# A nanobody against a Bacillota glutaredoxin family protein

The binder covers a surface built mostly from loops on its target, a glutaredoxin family protein from Bacillota. One side offers aromatic rings and a lysine. The other offers exposed backbone, bordered by a helix and a strand.

Target sequence: MVQLKKVVVYSADYCGFCTKTKEWLTKQKVPFTVLDVTKPEIQDEFIKYNVQGIPLTLITDEKTGQTEQVIGYNLEKLAAALF

Starting nanobody (VHH) sequence: EVQLVESGGGLVQPGGSLRLSCAASGFTFSSYTMGWFRQAPGQEREFVALISSDGGDTDYSDSARGRFTISRDNAKNTVYLQMNSLKPEDTGVYFCAAAEEGVFPSPGFSGYWGQGTQVTVSS

Modelled complex:
Amino acid sequence: MVQLKKVVVYSADYCGFCTKTKEWLTKQKVPFTVLDVTKPEIQDEFIKYNVQGIPLTLITDEKTGQTEQVIGYNLEKLAAALF
Amino acid sequence: EVQLVESGGGLVQPGGSLRLSCAASGFTFSSYTMGWFRQAPGQEREFVALISSDGGDTDYSDSARGRFTISRDNAKNTVYLQMNSLKPEDTGVYFCAAAEEGVFPSPGFSGYWGQGTQVTVSS
């Protein structure tokens, strides 16, 4: 991957949609950081986004600093934000 | 107004069975992921089972897998949890949850939650 995007996934191990999202990102060879929402400090951060649930994928263009949010397991939006 | 109303809880002996129901209204049920969570006294609410909008995908916690079965009837706007081989550790309040397709509802986040039904597994 030559595109410089920072990818963060708010996730929990019991979440099947989270697993599918991470598996797809891995298949696309996109590096990402997992933030586990079952940890209190991560949950406090996560609730500020005011979304229905997980996964929440944050994709930051490191050149511009702009961040896109993809809520849920949504491959079309993930691909559009990454590629 | 969105409503999720759980029923079917009760007192049961270890090894017994219960079937929970969650009647939904106020949204397009067939477009939503539905799930069950439970909370024991002094514990955080924990995931039990989840079912996709068309019923084609299911997910279970390790403690539920093999004993519990989630199902849904989109014509009746109802999600079910069949609980077999119940153990004292299954005691708690069971909550129905809903989120848009592709979204896993999580406690403490925005989303639709029922009021809960009590399940007690005791001799």
């Amino acid at each position: 991957m030559v595109q410089l995007k920072k990818v963060v996934v708010y996730s929990a191990d019991y979440c099947g949609f989270c697993t599918k999202t991470k598996e797809w990102l891995t298949k696309q060879k996109v590096p990402f950081t997992v933030l586990d929402v079952t940890k209190p400090e991560i949950q406090d951060e996560f609730i500020k986004y005011n979304v229905q649930g997980i996964p929440l994928t944050l994709i930051t263009d490191e050149k511009t600093g702009q961040t896109e949010q993809v809520i849920g397991y949504n491959l079309e939006k993930l691909a559009a934000a990454l590629f | 107004e969105v409503q999720l109303v759980e029923s079917g809880g009760g007192l049961v002996q270890p090894g017994g069975s219960l079937r929970l129901s969650c009647a939904a209204s106020g949204f397009t049920f067939s477009s939503y992921t539905m799930g069950w969570f439970r909370q024991a006294p002094g514990q955080e609410r924990e995931f039990v089972a989840l079912i996709s909008s068309d019923g084609g995908d299911t997910d279970y916690s390790d403690s539920a897998r093999g004993r519990f079965t989630i199902s849904r009837d989109n014509a009746k706007n109802t999600v079910y949890l069949q609980m077999n081989s119940l153990k004292p550790e299954d005691t708690g309040v069971y909550f129905c949850a809903a989120a848009e397709e592709g979204v896993f509802p999580s406690p403490g986040f925005s989303g639709y939650w029922g009021q809960g039904t009590q399940v007690t597994v005791s001799s």

All structures and binding outcomes here are computer predictions, not measurements. Each trial ranks a variant against the baseline, the best design so far. Numbering is sequential along each chain and follows no antibody scheme.

## CDR3 along the target loops

Trial 1 pairs p.Val103Ile with p.Phe104Ile, and upon these replacements the complex is predicted to form about as readily. Binder position 103 still rests on target Gln52, Gly53 and Ile71. Position 104 keeps its backbone hydrogen bond to target Ile54 but trades packing there for Phe17. Other contacts to target Tyr14 and Ile54 appear while several CDR2 contacts vanish, so gains and losses may cancel. Neither replacement is kept.

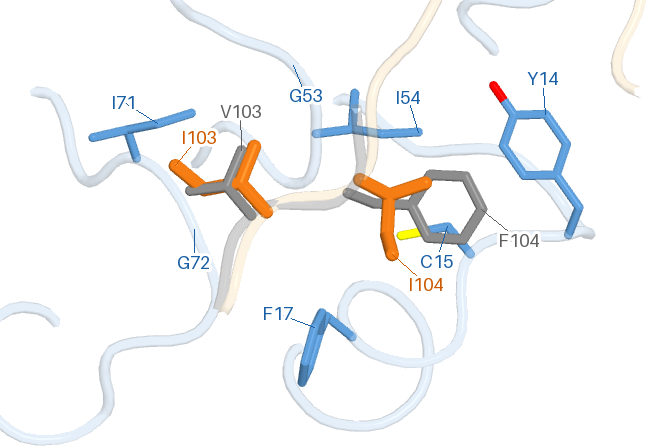
Replacements p.Val103Ile and p.Phe104Ile near target Tyr14, Phe17, Ile54 and Ile71, with old side chains gray, new ones orange and target residues blue. In every panel, a dashed line is a polar contact in that particular model; the description keeps to bonds found in a majority of the models.

In trial 2, if the binder receives p.Glu100Leu, it is expected to bind less strongly. Leucine preserves the hydrogen bond from the binder backbone to target Gln52 and adds packing against that residue, so the contacts do not explain the decline. Glutamate stays.

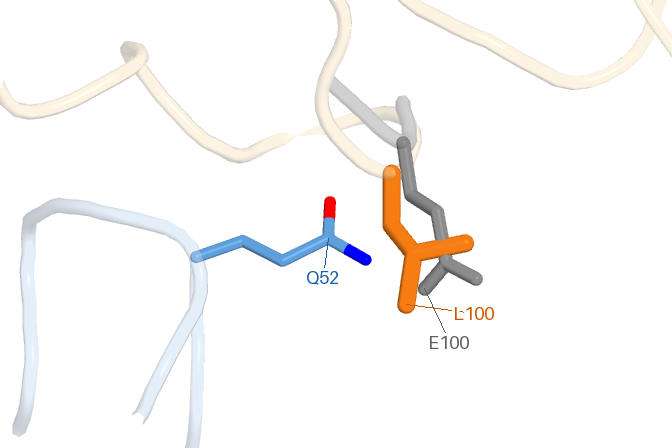
Replacement p.Glu100Leu beside target Gln52.

## CDR2 and the flanks of CDR3

Trial 3's variant, with p.Asp59Thr and p.Ser110Met, performs far worse than the baseline in the prediction. Binder Asp59 and Ser110 hydrogen-bond to the backbone of target Gly16 and Val51, respectively, whereas the variant cannot be placed reliably. Disturbing either short polar side chain could be responsible, and both replacements are dropped.

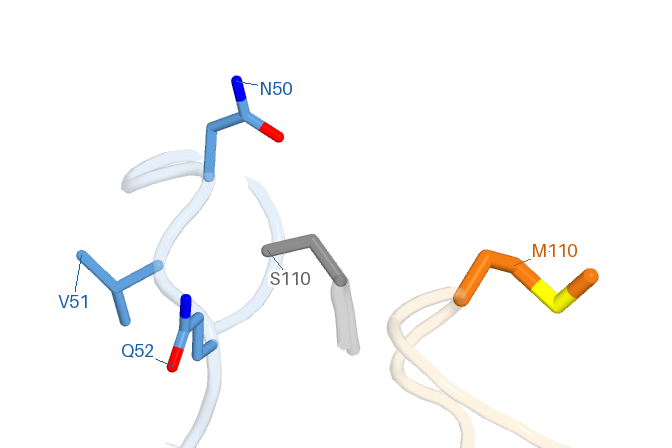
Replacement p.Ser110Met beside target Asn50, Val51 and Gln52.

In trial 4, p.Leu50Asp yields a far looser predicted binder. The original CDR2 leucine lies against target Phe17, and with aspartate no dependable binding arrangement emerges. A carboxylate probably pays heavily for shedding water beside a nonpolar ring. Leucine is retained.

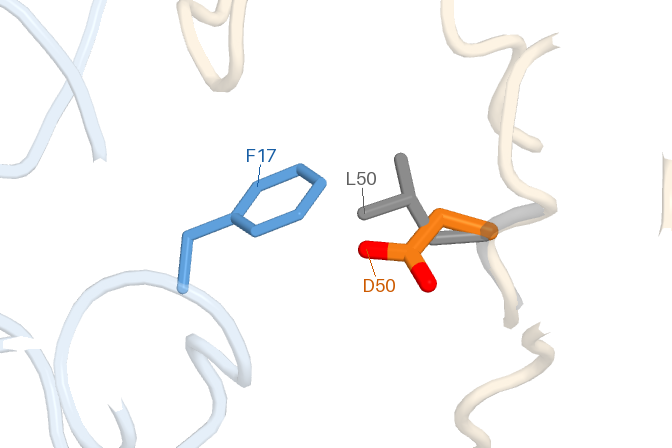
Replacement p.Leu50Asp near target Phe17, with the variant laid onto the baseline's pose.

Upon p.Asp57Ile and p.Val103Ile in trial 5, the modelled complex forms more readily. Binder position 57 exchanges a salt bridge with target Lys20 for packing against Lys20 and Phe17, while position 103 keeps its partners. Binder Ser52 also reaches target Phe17, and binder Phe109 reaches target Gln52. Added nonpolar contact may help, though this trial cannot divide the credit. Both replacements enter the baseline.

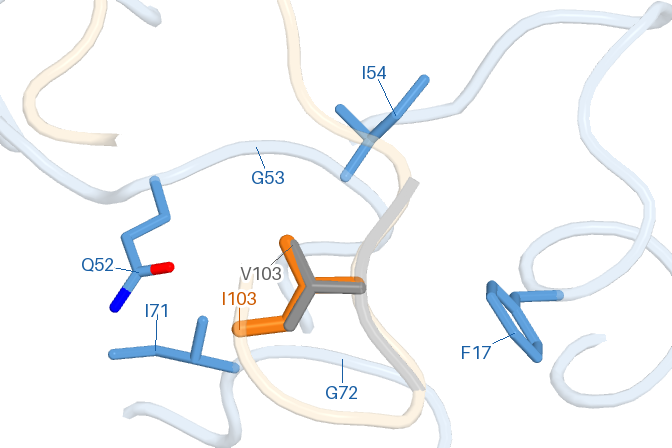
Replacement p.Val103Ile among target Gln52, Gly53 and Ile71.

If the binder takes p.Ala99Lys, as in trial 6, it is predicted to bind far less strongly. The CDR3 alanine only grazes target Gln52, and the lysine variant has no trustworthy placement. A long, charged side chain may not fit at the base of the loop, so alanine remains.

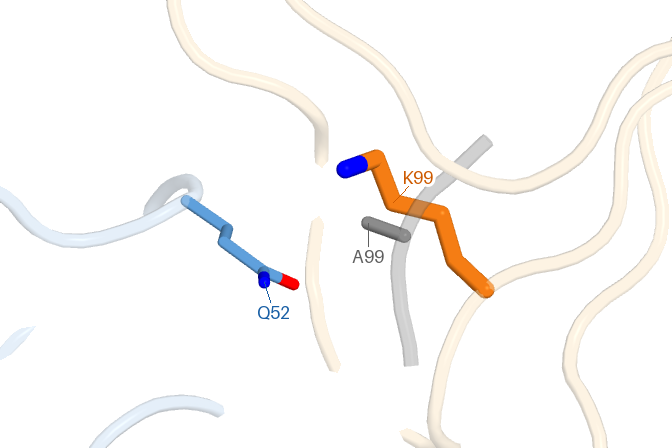
Replacement p.Ala99Lys beside target Gln52.

## The patch at target Gly53 and Ile71

The p.Ile103Val variant of trial 7 is computed to perform worse than the baseline. Valine meets the same target residues, Gln52, Gly53 and Ile71, but is one carbon smaller and presumably fills the space less fully. This reversal isolates a benefit from binder Ile103, which stays.

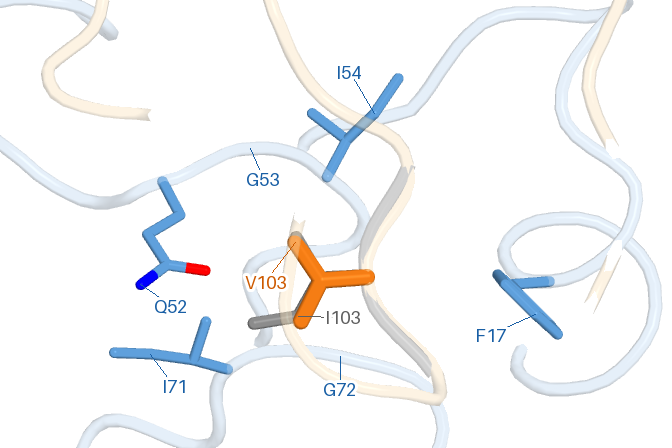
Replacement p.Ile103Val among target Gln52, Gly53 and Ile71.

Applied in trial 8, p.Ile103Thr yields a far looser binder in the model. Threonine touches target Gly53, Ile54 and Ile71 but leaves Gln52, and binder Asp59 and Glu100 lose their hydrogen bonds despite new contacts elsewhere with target Tyr14. Since threonine is about the size of valine, its larger penalty suggests that a hydroxyl suits this patch poorly. The baseline stands.

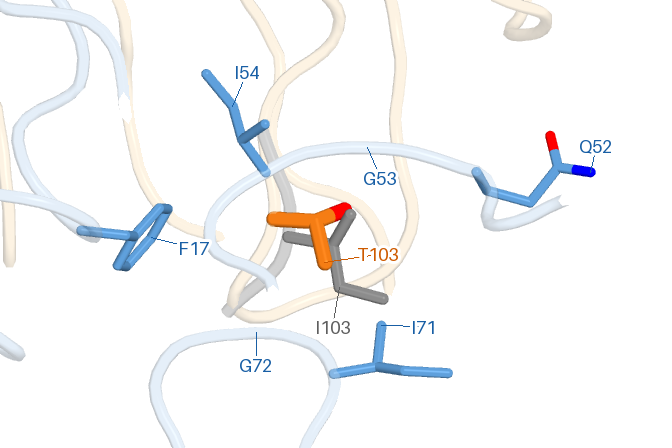
Replacement p.Ile103Thr among target Gln52, Gly53, Ile54 and Ile71.

## Around target Lys20 and Gln52

Upon p.Ile57Gln in trial 9, the complex is predicted to form more readily. Where isoleucine only leans on target Phe17 and Lys20, glutamine contacts Gly16 and Phe17 and hydrogen-bonds to Lys20, although binder Ser52 loses its contact. A nonpolar stem with a polar tip seems to match this mixed surface. Glutamine is carried forward.

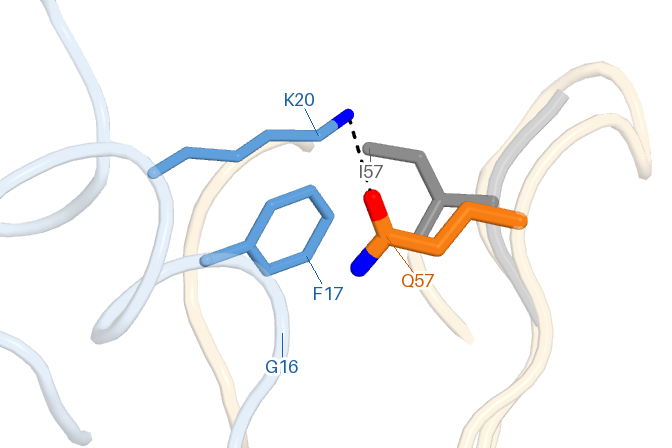
Replacement p.Ile57Gln beside target Gly16, Phe17 and Lys20.

If the binder is edited by p.Phe109Gly, in trial 10, it is expected to bind far more strongly. In the baseline this CDR3 ring lies against target Asn50, Val51 and Gln52, and glycine only brushes the last two. However, binder Ala99 and Glu100 now press against target Gln52, and Glu100 adds a hydrogen bond to it. Removing the ring plausibly lets the loop settle closer. Glycine joins the baseline.

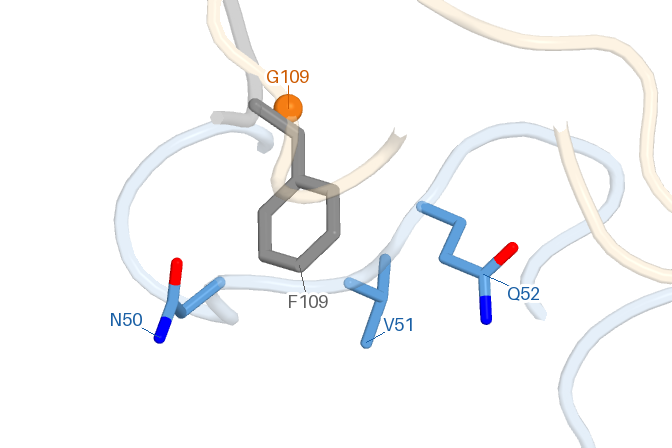
Replacement p.Phe109Gly beside target Asn50, Val51 and Gln52.

Against the target, trial 11's p.Ala99Gly variant is predicted to perform far worse than the baseline. Alanine's contact with target Gln52 disappears, as do the hydrogen bonds of binder Gln57 and Asp59, while contacts arise at target Tyr14, Pro40 and Ile54. The methyl group may help set the whole binder's orientation, and it is kept.

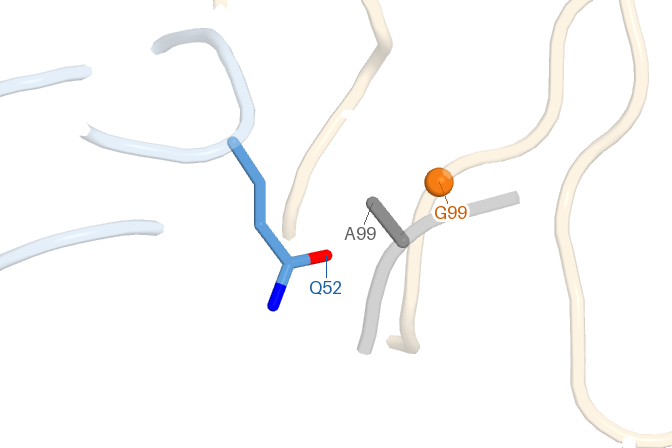
Replacement p.Ala99Gly beside target Gln52.

## The aromatic face and the exposed backbone

In trial 12, p.Phe104Leu with p.Ser106Pro yields a far looser predicted binder. In the baseline, binder Phe104 nestles against target Tyr14, Cys15 and Ile54, while binder Ser106 touches target Phe46 and pairs with the backbone of Gln52. The variant's position is uncertain. Proline restricts the backbone and lacks an amide hydrogen, but the missing ring could also matter. Neither replacement is adopted.

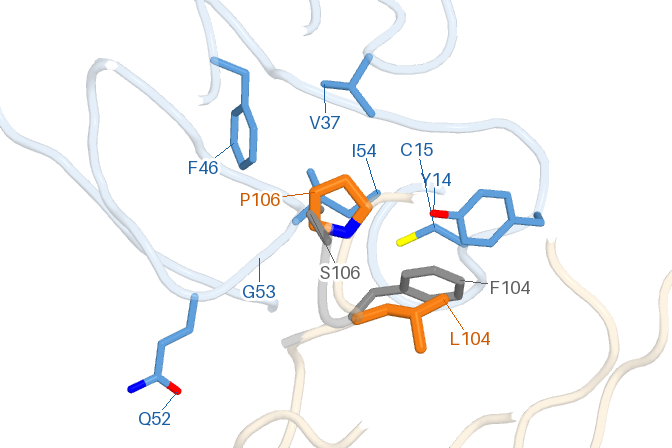
Replacements p.Phe104Leu and p.Ser106Pro near target Tyr14, Cys15, Phe46, Gln52 and Ile54.

Upon p.Thr33Trp and p.Phe104Gln in trial 13, the computed complex forms less readily. In CDR1, tryptophan touches target Phe17 as threonine does. Binder Gln104 keeps the backbone pairing with target Ile54 and hydrogen-bonds to Gly16, but gives up packing on Tyr14 and Ile54. Binder Gln57 and Asp59 lose their hydrogen bonds too. Loss of the phenyl ring is a plausible cause, though it is not isolated. The baseline is unchanged.

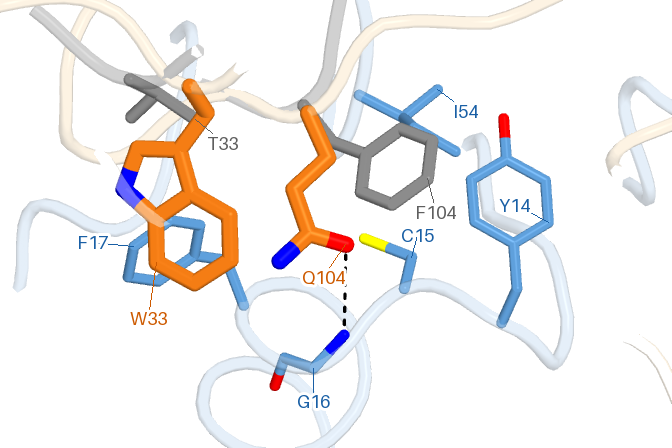
Replacements p.Thr33Trp and p.Phe104Gln near target Tyr14, Gly16, Phe17 and Ile54.

If the binder carries p.Ser110Trp, as in trial 14, it is expected to bind far less strongly. By now the serine hydrogen-bonds to the backbone of target Asn50, Val51 and Gln52, and tryptophan leaves the model without a convincing complex. An indole is probably too bulky for this close polar fit. Serine stays.

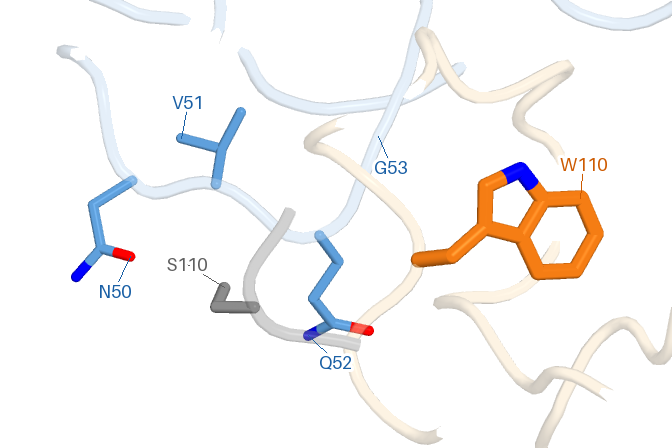
Replacement p.Ser110Trp near target Asn50, Val51 and Gln52, with the variant laid onto the baseline's pose.

## CDR3 beside target Phe17, Ile71 and Tyr73

The p.Gly102Asp variant of trial 15 performs on par with the baseline in the prediction. Aspartate preserves the backbone pairing with target Tyr73 and adds contact with Phe17 and Tyr73. There appears to be room for a side chain but no net reward for this one, so glycine remains.

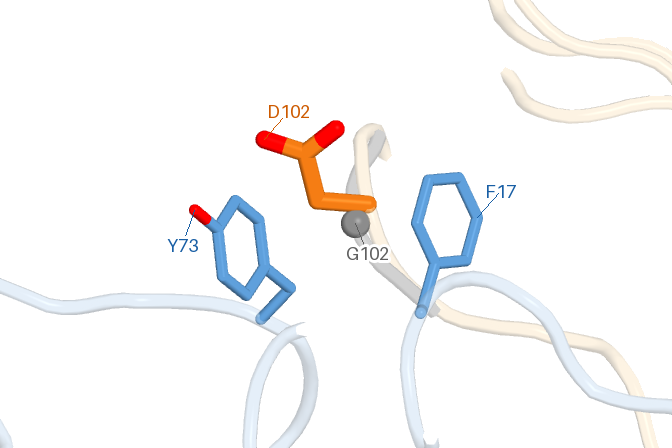
Replacement p.Gly102Asp beside target Phe17 and Tyr73.

In trial 16, p.Ile103Val with p.Ser106Val yields a binder predicted to be about equivalent to the baseline. Binder position 103 keeps its partners. Binder Val106 still meets target Phe46 and swaps the backbone bond with Gln52 for packing on Gly53 and Ile54, while binder Glu100 loses some contact with target Gln52. Given trial 7, the new packing may offset the smaller residue at 103. The pair is not carried forward.

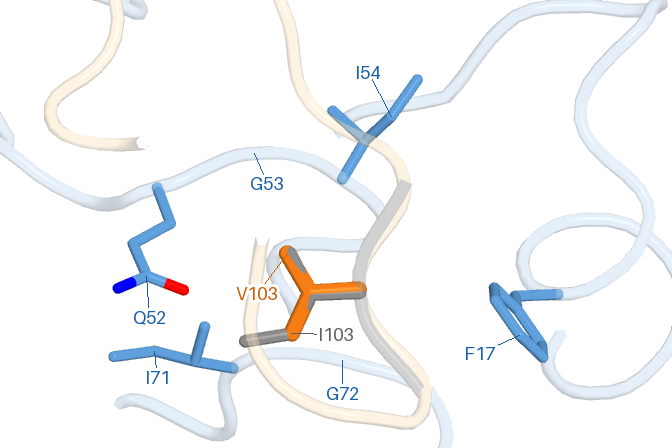
Replacement p.Ile103Val among target Gln52, Gly53, Ile54 and Ile71.

Upon p.Glu101Pro in trial 17, the complex is predicted to form less readily. Glutamate only skims target Phe17, and proline makes no lasting contact. Farther along CDR3, binder Pro107 loses its hydrogen bond to target Gln43, and binder Ser110 lets go of target Asn50. This suggests that proline alters the loop's shape. Glutamate is retained.

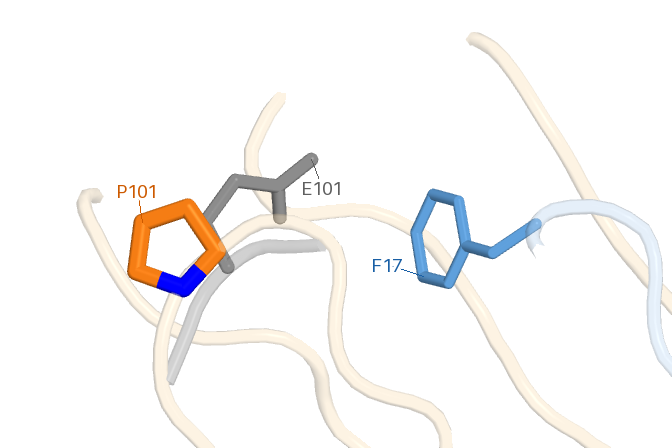
Replacement p.Glu101Pro beside target Phe17.

## What this target wants from a binder

The best design is that of trial 10, which carries p.Asp57Gln, p.Val103Ile and p.Phe109Gly relative to the start. It ranks far above the start, and its interface is predicted with confidence.

Final sequence: EVQLVESGGGLVQPGGSLRLSCAASGFTFSSYTMGWFRQAPGQEREFVALISSDGGQTDYSDSARGRFTISRDNAKNTVYLQMNSLKPEDTGVYFCAAAEEGIFPSPGGSGYWGQGTQVTVSS

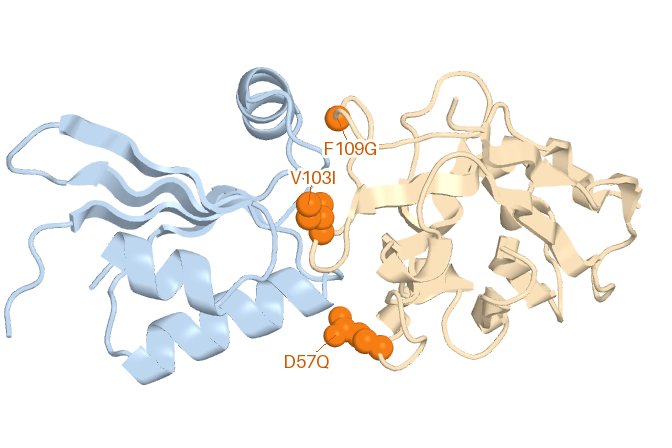
The whole final complex, with the target pale blue, the binder pale orange and side chains that differ from the start as orange spheres.

The predictions favor a CDR3 with a hydrophobic center: binder Ile103 against target Gln52, Gly53 and Ile71, and binder Phe104 against target Tyr14, Cys15 and Ile54. Isoleucine at 104 is tolerated when introduced together with Ile103. Binder positions 102, 104, 106 and 110 pair with the backbone of target Tyr73, Ile54, Gln52 and Val51, respectively.

Around target Gln52, they favor the binder's small Ala99, Gly109 and Ser110, along with polar Glu100. In CDR2, they favor glutamine at 57 to span target Phe17 and Lys20, and leucine over aspartate at 50. The best design also keeps binder Asp59 bonded to target Gly16, binder Thr33 on target Phe17, and framework Phe47 on target Tyr14.

The predictions argue against bulky rings at binder positions 109 and 110, lysine or glycine at 99, leucine at 100, proline at 101 and threonine at 103. Added contact alone is a poor guide on this surface, where the fit of the whole loop appears to matter more.